Side-chain replacements in a minibinder against an Lrp/AsnC family regulator

The target is an Lrp/AsnC family transcriptional regulator from Actinomycetes.

Target sequence: MITGYRAIVDPAKLGLGITAHIRLRTSHAQLEQALALASRTPDITAIRRVTGEDCLLCDVHCSDARRLETIIDSLARFGPVTTALVLHDYSARALTPAPE

Starting binder sequence: SSKEIVEYYQYRFSRLQKYSRDLNLYKRLYNEVDRVEKMFYRQIDELERQIAAFPSKKRLKELKAALQAKSIYMAMVVILLNQIRSIIRSV

All structures here are computer models, and each effect on binding is predicted from the modelled interface rather than measured.

1. D45Q is predicted to be damaging relative to the starting binder, which serves as the reference until a mutant improves on it. D45, on the binder's second helix, forms a salt bridge with target R66, whereas the neutral glutamine finds no lasting partner. Binder V78 gains a contact with target A65, but that apparently does not repay the lost charge pair.

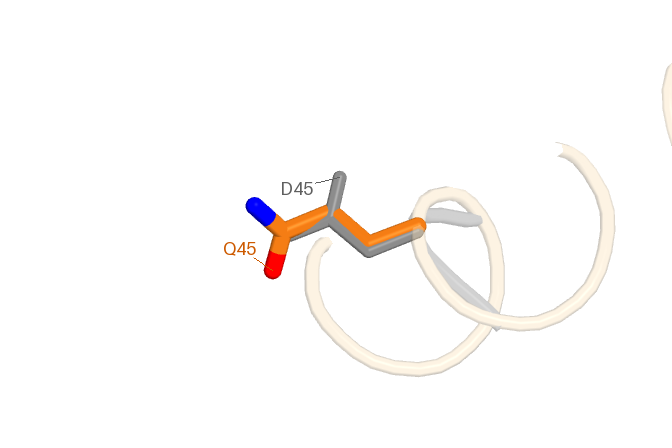
D45Q, with the old binder laid onto the new pose, the old side chain gray and the new one orange; target residues, blue elsewhere, are too distant to appear. Each close-up shows one of several predicted models, with close polar atoms joined by dashes; some don't hold up in repeat predictions, and the text doesn't count them.

2. M76W/I79E is predicted to be severely damaging. Both positions lie on the binder's third helix, where M76 rests against target L85 and L87, and I79 against target T83. The mutant cannot be placed reliably on the target. A bulky indole and a carboxylate could each disrupt this largely nonpolar patch, and the pair does not separate them.

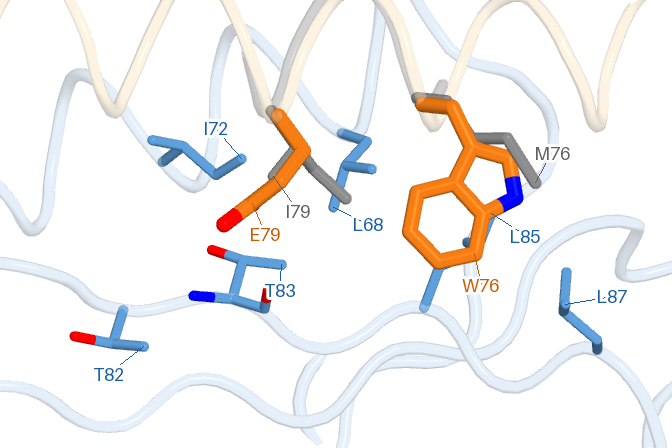
M76W/I79E laid onto the reference pose, with target L68, I72, T83, L85 and L87.

3. For Y41R/D45S, the predicted effect is damaging. In the reference, Y41 on the second helix leans on target R66 and hydrogen bonds to target E69. Arginine still touches R66 but sets like charges side by side, while serine gives up the salt bridge. The binder shifts, bringing its Q68 to target G17 and its I79 to target L68. Poorer electrostatics around R66 is the likely cost.

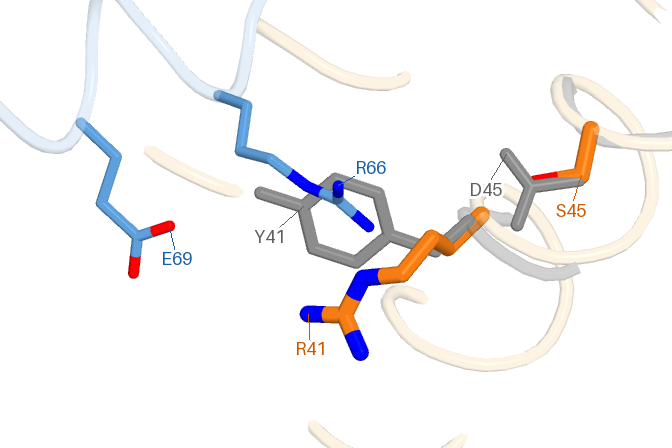
Y41R/D45S beside target R66 and E69.

4. I72A/I79L is expected to be strongly damaging. Binder I72 and I79 normally meet target L85 and T83 along a strand, and the mutant has no dependable binding mode. Alanine removes most of one side chain and leucine moves the branch point of the other, so either could loosen the fit.

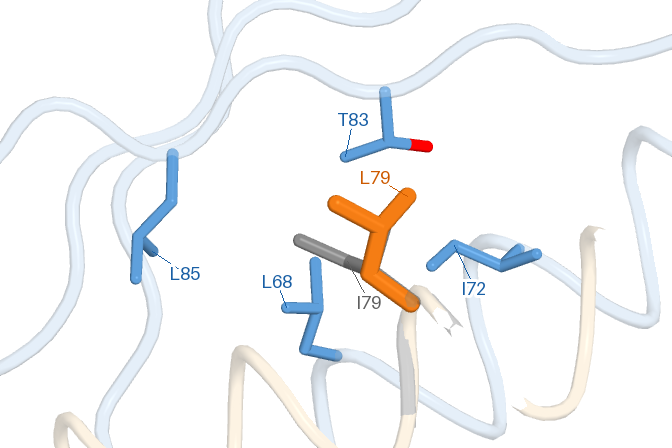
I79L superposed on the reference pose, among target L68, I72, T83 and L85.

5. Combining E37P/I79L is also predicted to be very damaging, and leaves the binder's placement uncertain. Removing binder E37 should relieve repulsion from target E69, but proline is liable to distort the second helix. I79L, facing target T83, is shared with the previous mutant, which makes it suspect without isolating its effect.

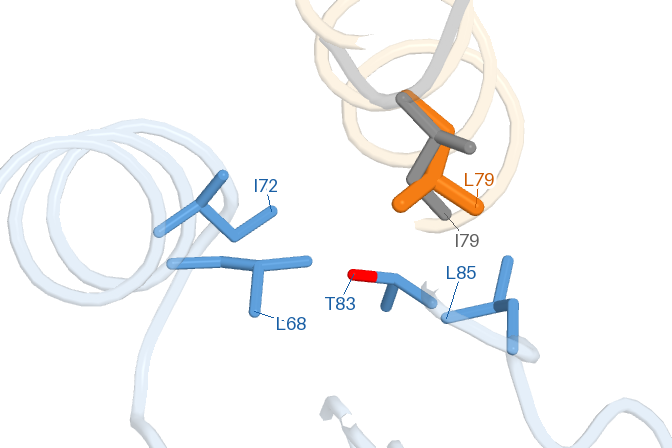
I79L with target L68, I72, T83 and L85.

6. Y41F/S71A comes out as damaging in the prediction. Phenylalanine keeps the ring against target R66 but lacks the hydroxyl that bonds to target E69. On the third helix, S71 only grazes target I18 and A65, and alanine retains just the brush with I18. The missing hydroxyl is a plausible cause, though S71A may contribute; a new hydrogen bond from binder Q68 to the target G17 backbone does not compensate.

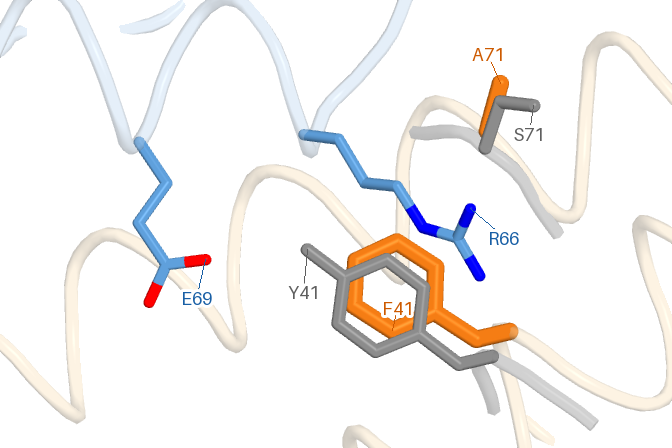
Y41F/S71A, shown with target R66 and E69.

7. E37D/R85E is predicted to be heavily damaging. R85, late in the binder's third helix, pairs with target D73, so glutamate would turn attraction into repulsion. Aspartate at 37 meanwhile preserves the negative charge that sits near target E69. This reading rests on the reference, since the mutant's geometry is unresolved.

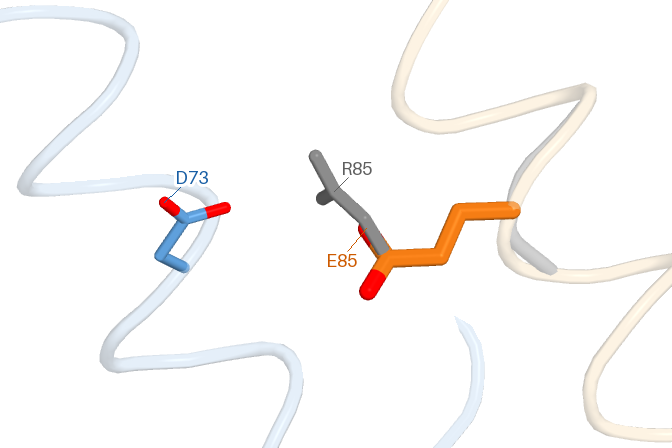
R85E laid onto the reference pose beside target D73.

8. With I79F/R85K, the prediction is again severely damaging, and no trustworthy complex emerges. Lysine keeps the charge that suits target D73, though with less reach than arginine. Phenylalanine may be too large for the space isoleucine occupies against target T83, but the two effects cannot be told apart.

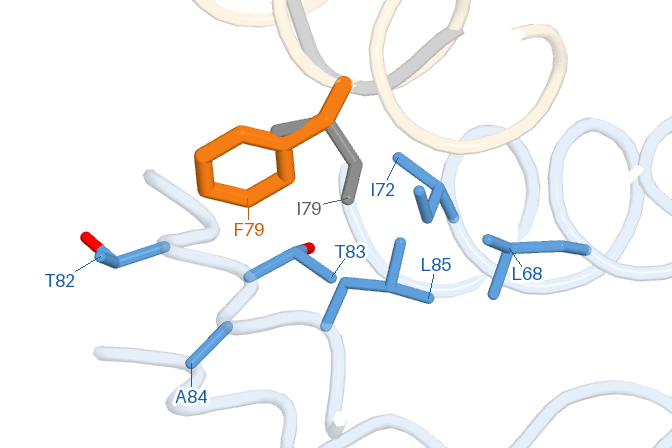
I79F on the reference pose, near target L68, I72, T83, A84 and L85.

9. Y41V/V78R is computed to be highly damaging. Valine can reproduce neither the tyrosine's broad contact with target R66 nor its hydrogen bond. Binder V78 lies against target E69, so arginine there might seem a natural partner, yet the mutant settles into no clear orientation. Crowding at 78, loss of the ring, or both could be responsible.

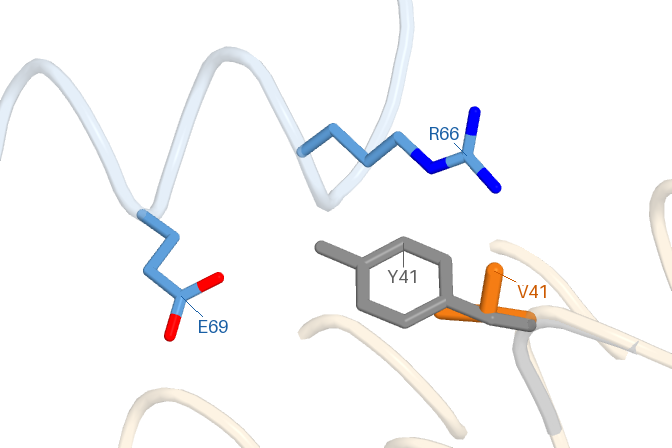
Y41V overlaid on the reference pose, with target R66 and E69.

10. The A75S/R85D mutant is predicted to be strongly damaging. Its arrangement is too uncertain to read, but the reference suggests two difficulties. Serine adds a hydroxyl where binder A75 meets the hydrophobic target L85, and aspartate replaces the salt bridge to target D73 with opposing acids.

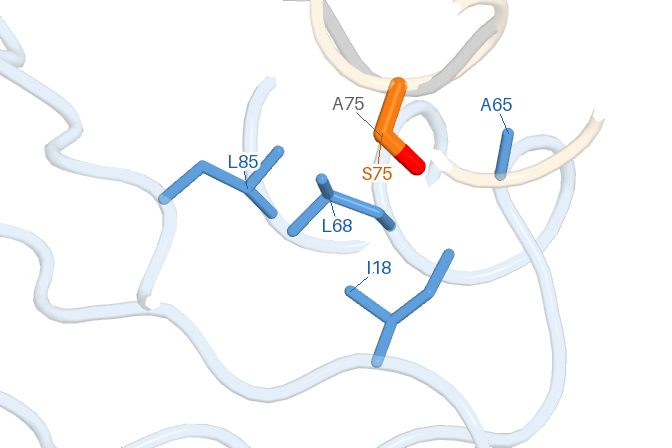
A75S placed on the reference pose, amid target I18, A65, L68 and L85.

11. I72W/A75L is expected to be severely damaging. Both binder residues sit against target L85, and both replacements are larger while remaining hydrophobic. The mutant does not dock convincingly, which suggests that the extra bulk holds the helix away from the strand.

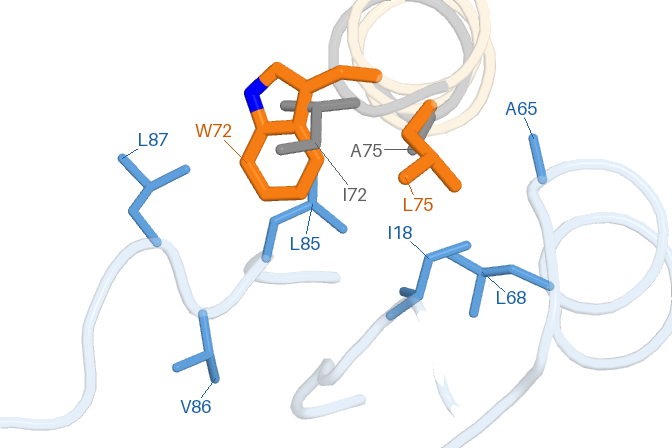
I72W/A75L with target I18, A65, L68, L85, V86 and L87.

12. E37Q/A75V is predicted to be damaging, though less drastically. Glutamine removes the like charge near target E69, which ought to be benign. Suspicion therefore falls on valine, bulkier than alanine against target L85 and less comfortable in a helix. With two replacements and no reliable placement, that remains an inference.

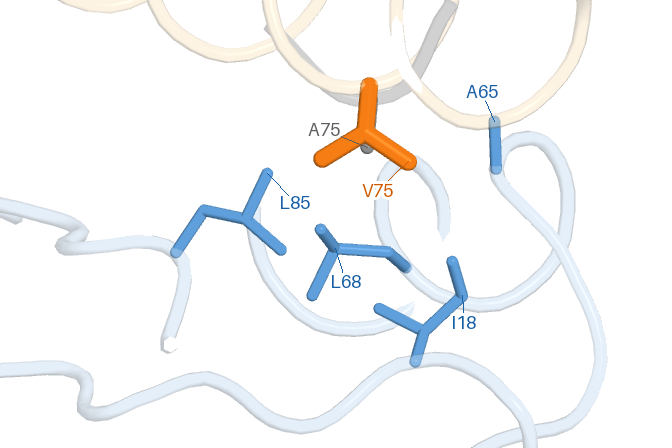
A75V among target I18, A65, L68 and L85.

13. Y41E is predicted to be tolerated, about level with the reference, which is retained. Glutamate loses the hydrogen bond to target E69 but stays against target R66 and forms a salt bridge with it. Binder Q68, V78 and I79 also pick up target G17, A65 and L68, respectively. The ring thus seems dispensable when other interactions take its place.

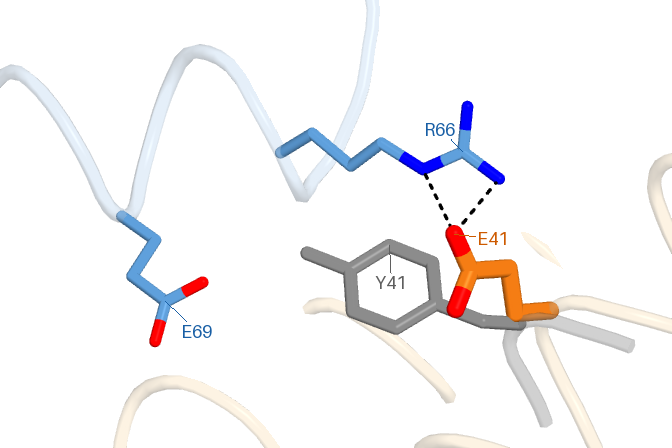
Y41E next to target R66 and E69.

14. S71Q/S86Q is predicted to be strongly advantageous and becomes the reference. Of these third-helix serines, S71 scarcely reaches the target and S86 has no steady partner. Q71 now lies against target D64 and hydrogen bonds to the backbone of target A65, while Q86 bonds to that of target V81. Binder Q68 also engages the target G17 backbone. The longer side chains probably span gaps that serine cannot, although neither can be credited alone.

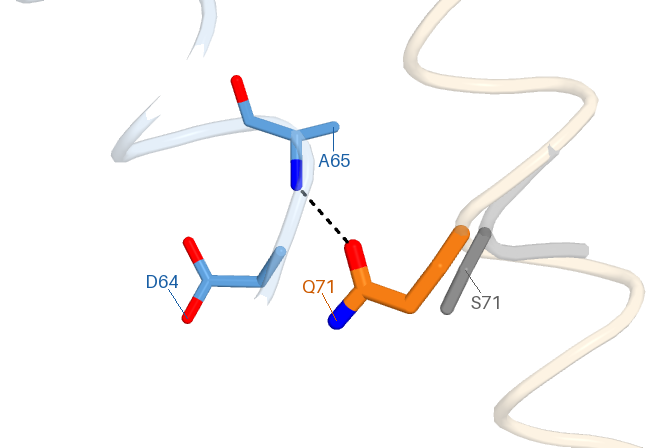
S71Q with target D64 and A65.

15. On this new reference, I79Q is predicted to be very damaging. Binder I79 here contacts target T83 and L85, and with glutamine the complex is no longer well defined. This single replacement does isolate the position. Together with the leucine, phenylalanine and glutamate mutants, it suggests a need for nonpolar character and perhaps for isoleucine's particular shape.

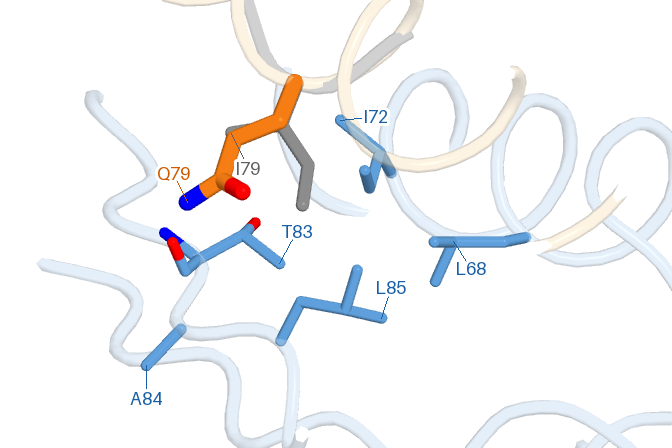
I79Q laid onto the reference pose, with target L68, I72, T83, A84 and L85.

16. Q68F/Q86S is severely damaging in the prediction. The two binder glutamines hydrogen bond to the target backbone at G17 and V81. Phenylalanine has no polar group to offer, and serine made no stable contact at 86 before. Losing these widely spaced anchors may explain why the mutant's position becomes uncertain.

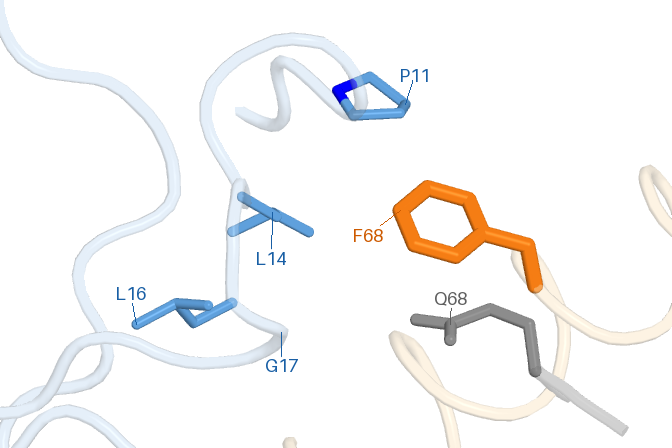
Q68F near target P11, L14, L16 and G17.

17. K64L is predicted to be advantageous and is carried forward. Binder K64 has no persistent contact, whereas leucine settles against L16 in a target loop, and binder Q68 now touches L16 too. The gain most likely comes from covering additional hydrophobic surface at this end of the interface.

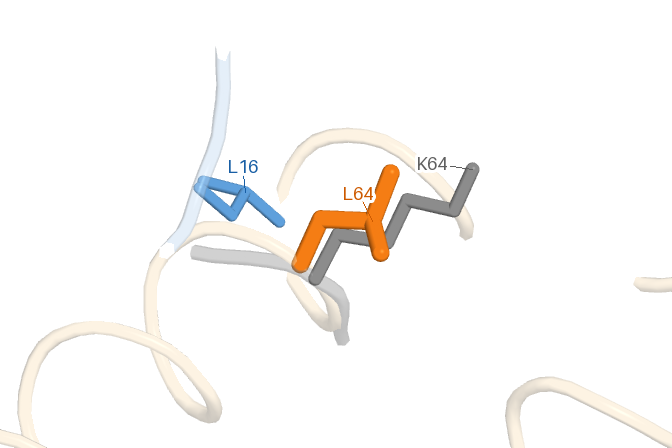
K64L alongside target L16.

18. For E37L/M74A, the predicted effect is advantageous, and both replacements join the reference. Leucine only skims target E69 but removes the like charge beside it. Alanine gives up most of the methionine's contact with target A65, which binder Y41 now reaches. Relief of repulsion and room for the tyrosine are both plausible, and their shares are unknown.

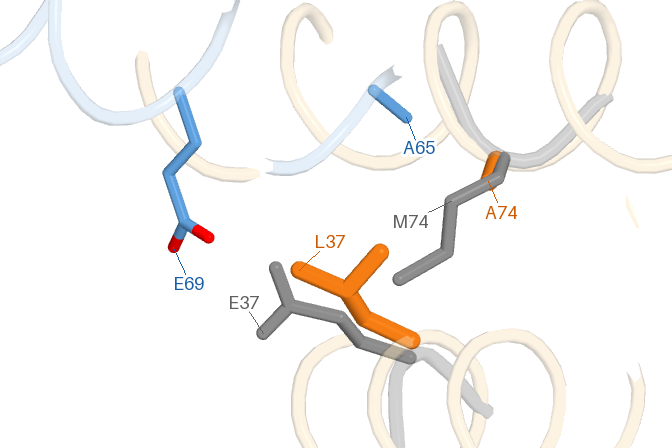
E37L/M74A with target A65 and E69.

19. L37I/Y41L is predicted to be strongly damaging, so the reference stands. Binder I37 loses even the faint contact with target E69. L41 still meets target R66, but without the tyrosine's contact with A65 or its hydrogen bond to E69, and it offers no salt bridge in exchange as glutamate did. Those losses probably outweigh a new contact between binder A75 and target I18.

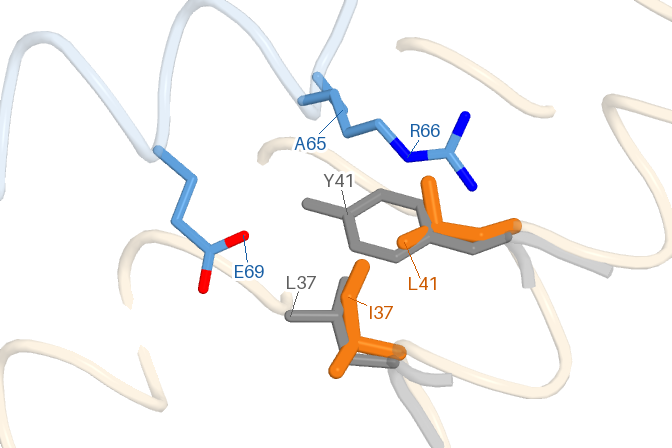
L37I/Y41L beside target A65, R66 and E69.

The best design carries E37L/K64L/S71Q/M74A/S86Q and is predicted to bind far better than the starting binder.

Final binder sequence: SSKEIVEYYQYRFSRLQKYSRDLNLYKRLYNEVDRVLKMFYRQIDELERQIAAFPSKKRLKELLAALQAKQIYAAMVVILLNQIRQIIRSV

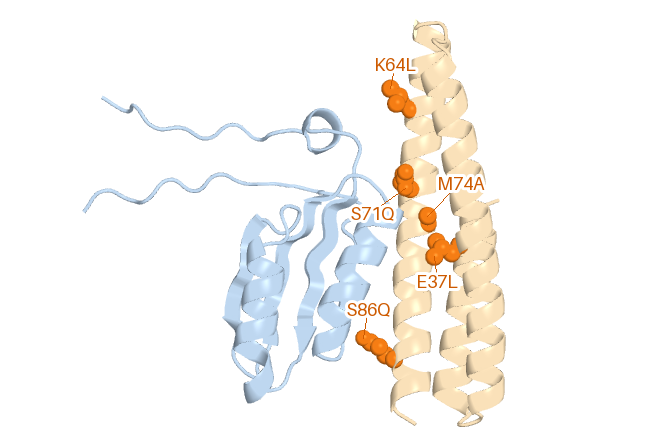
The whole final complex, with the target pale blue, the binder pale orange and side chains that differ from the start as orange spheres.

For this target, the predictions favor a closely fitted nonpolar face on the binder's third helix: a small alanine at 75 against target L85, methionine at 76 against L85 and L87, and isoleucine at 79 against T83. Binder V78 and N82 add contacts with E69 and I72 on the target helix, and leucine at 64 extends the interface to target L16. Around that core, they favor glutamines at binder positions 68, 71 and 86, long enough to hydrogen bond to the target backbone at G17, A65 and V81.

The preferred charges are complementary, with binder D45 facing target R66, binder R85 facing target D73, and probably a neutral, helix-compatible residue at 37 near target E69. Binder position 41 does best with a side chain that both lies against R66 and makes a favorable polar interaction, as tyrosine does and as glutamate does in the starting background. The predictions argue against a polar residue at 79 and, on the less direct evidence of paired replacements, against reshaping the isoleucines at 72 and 79, adding bulk at 75, 76 or 78, putting proline in the second helix, or placing like charges opposite target R66 and D73.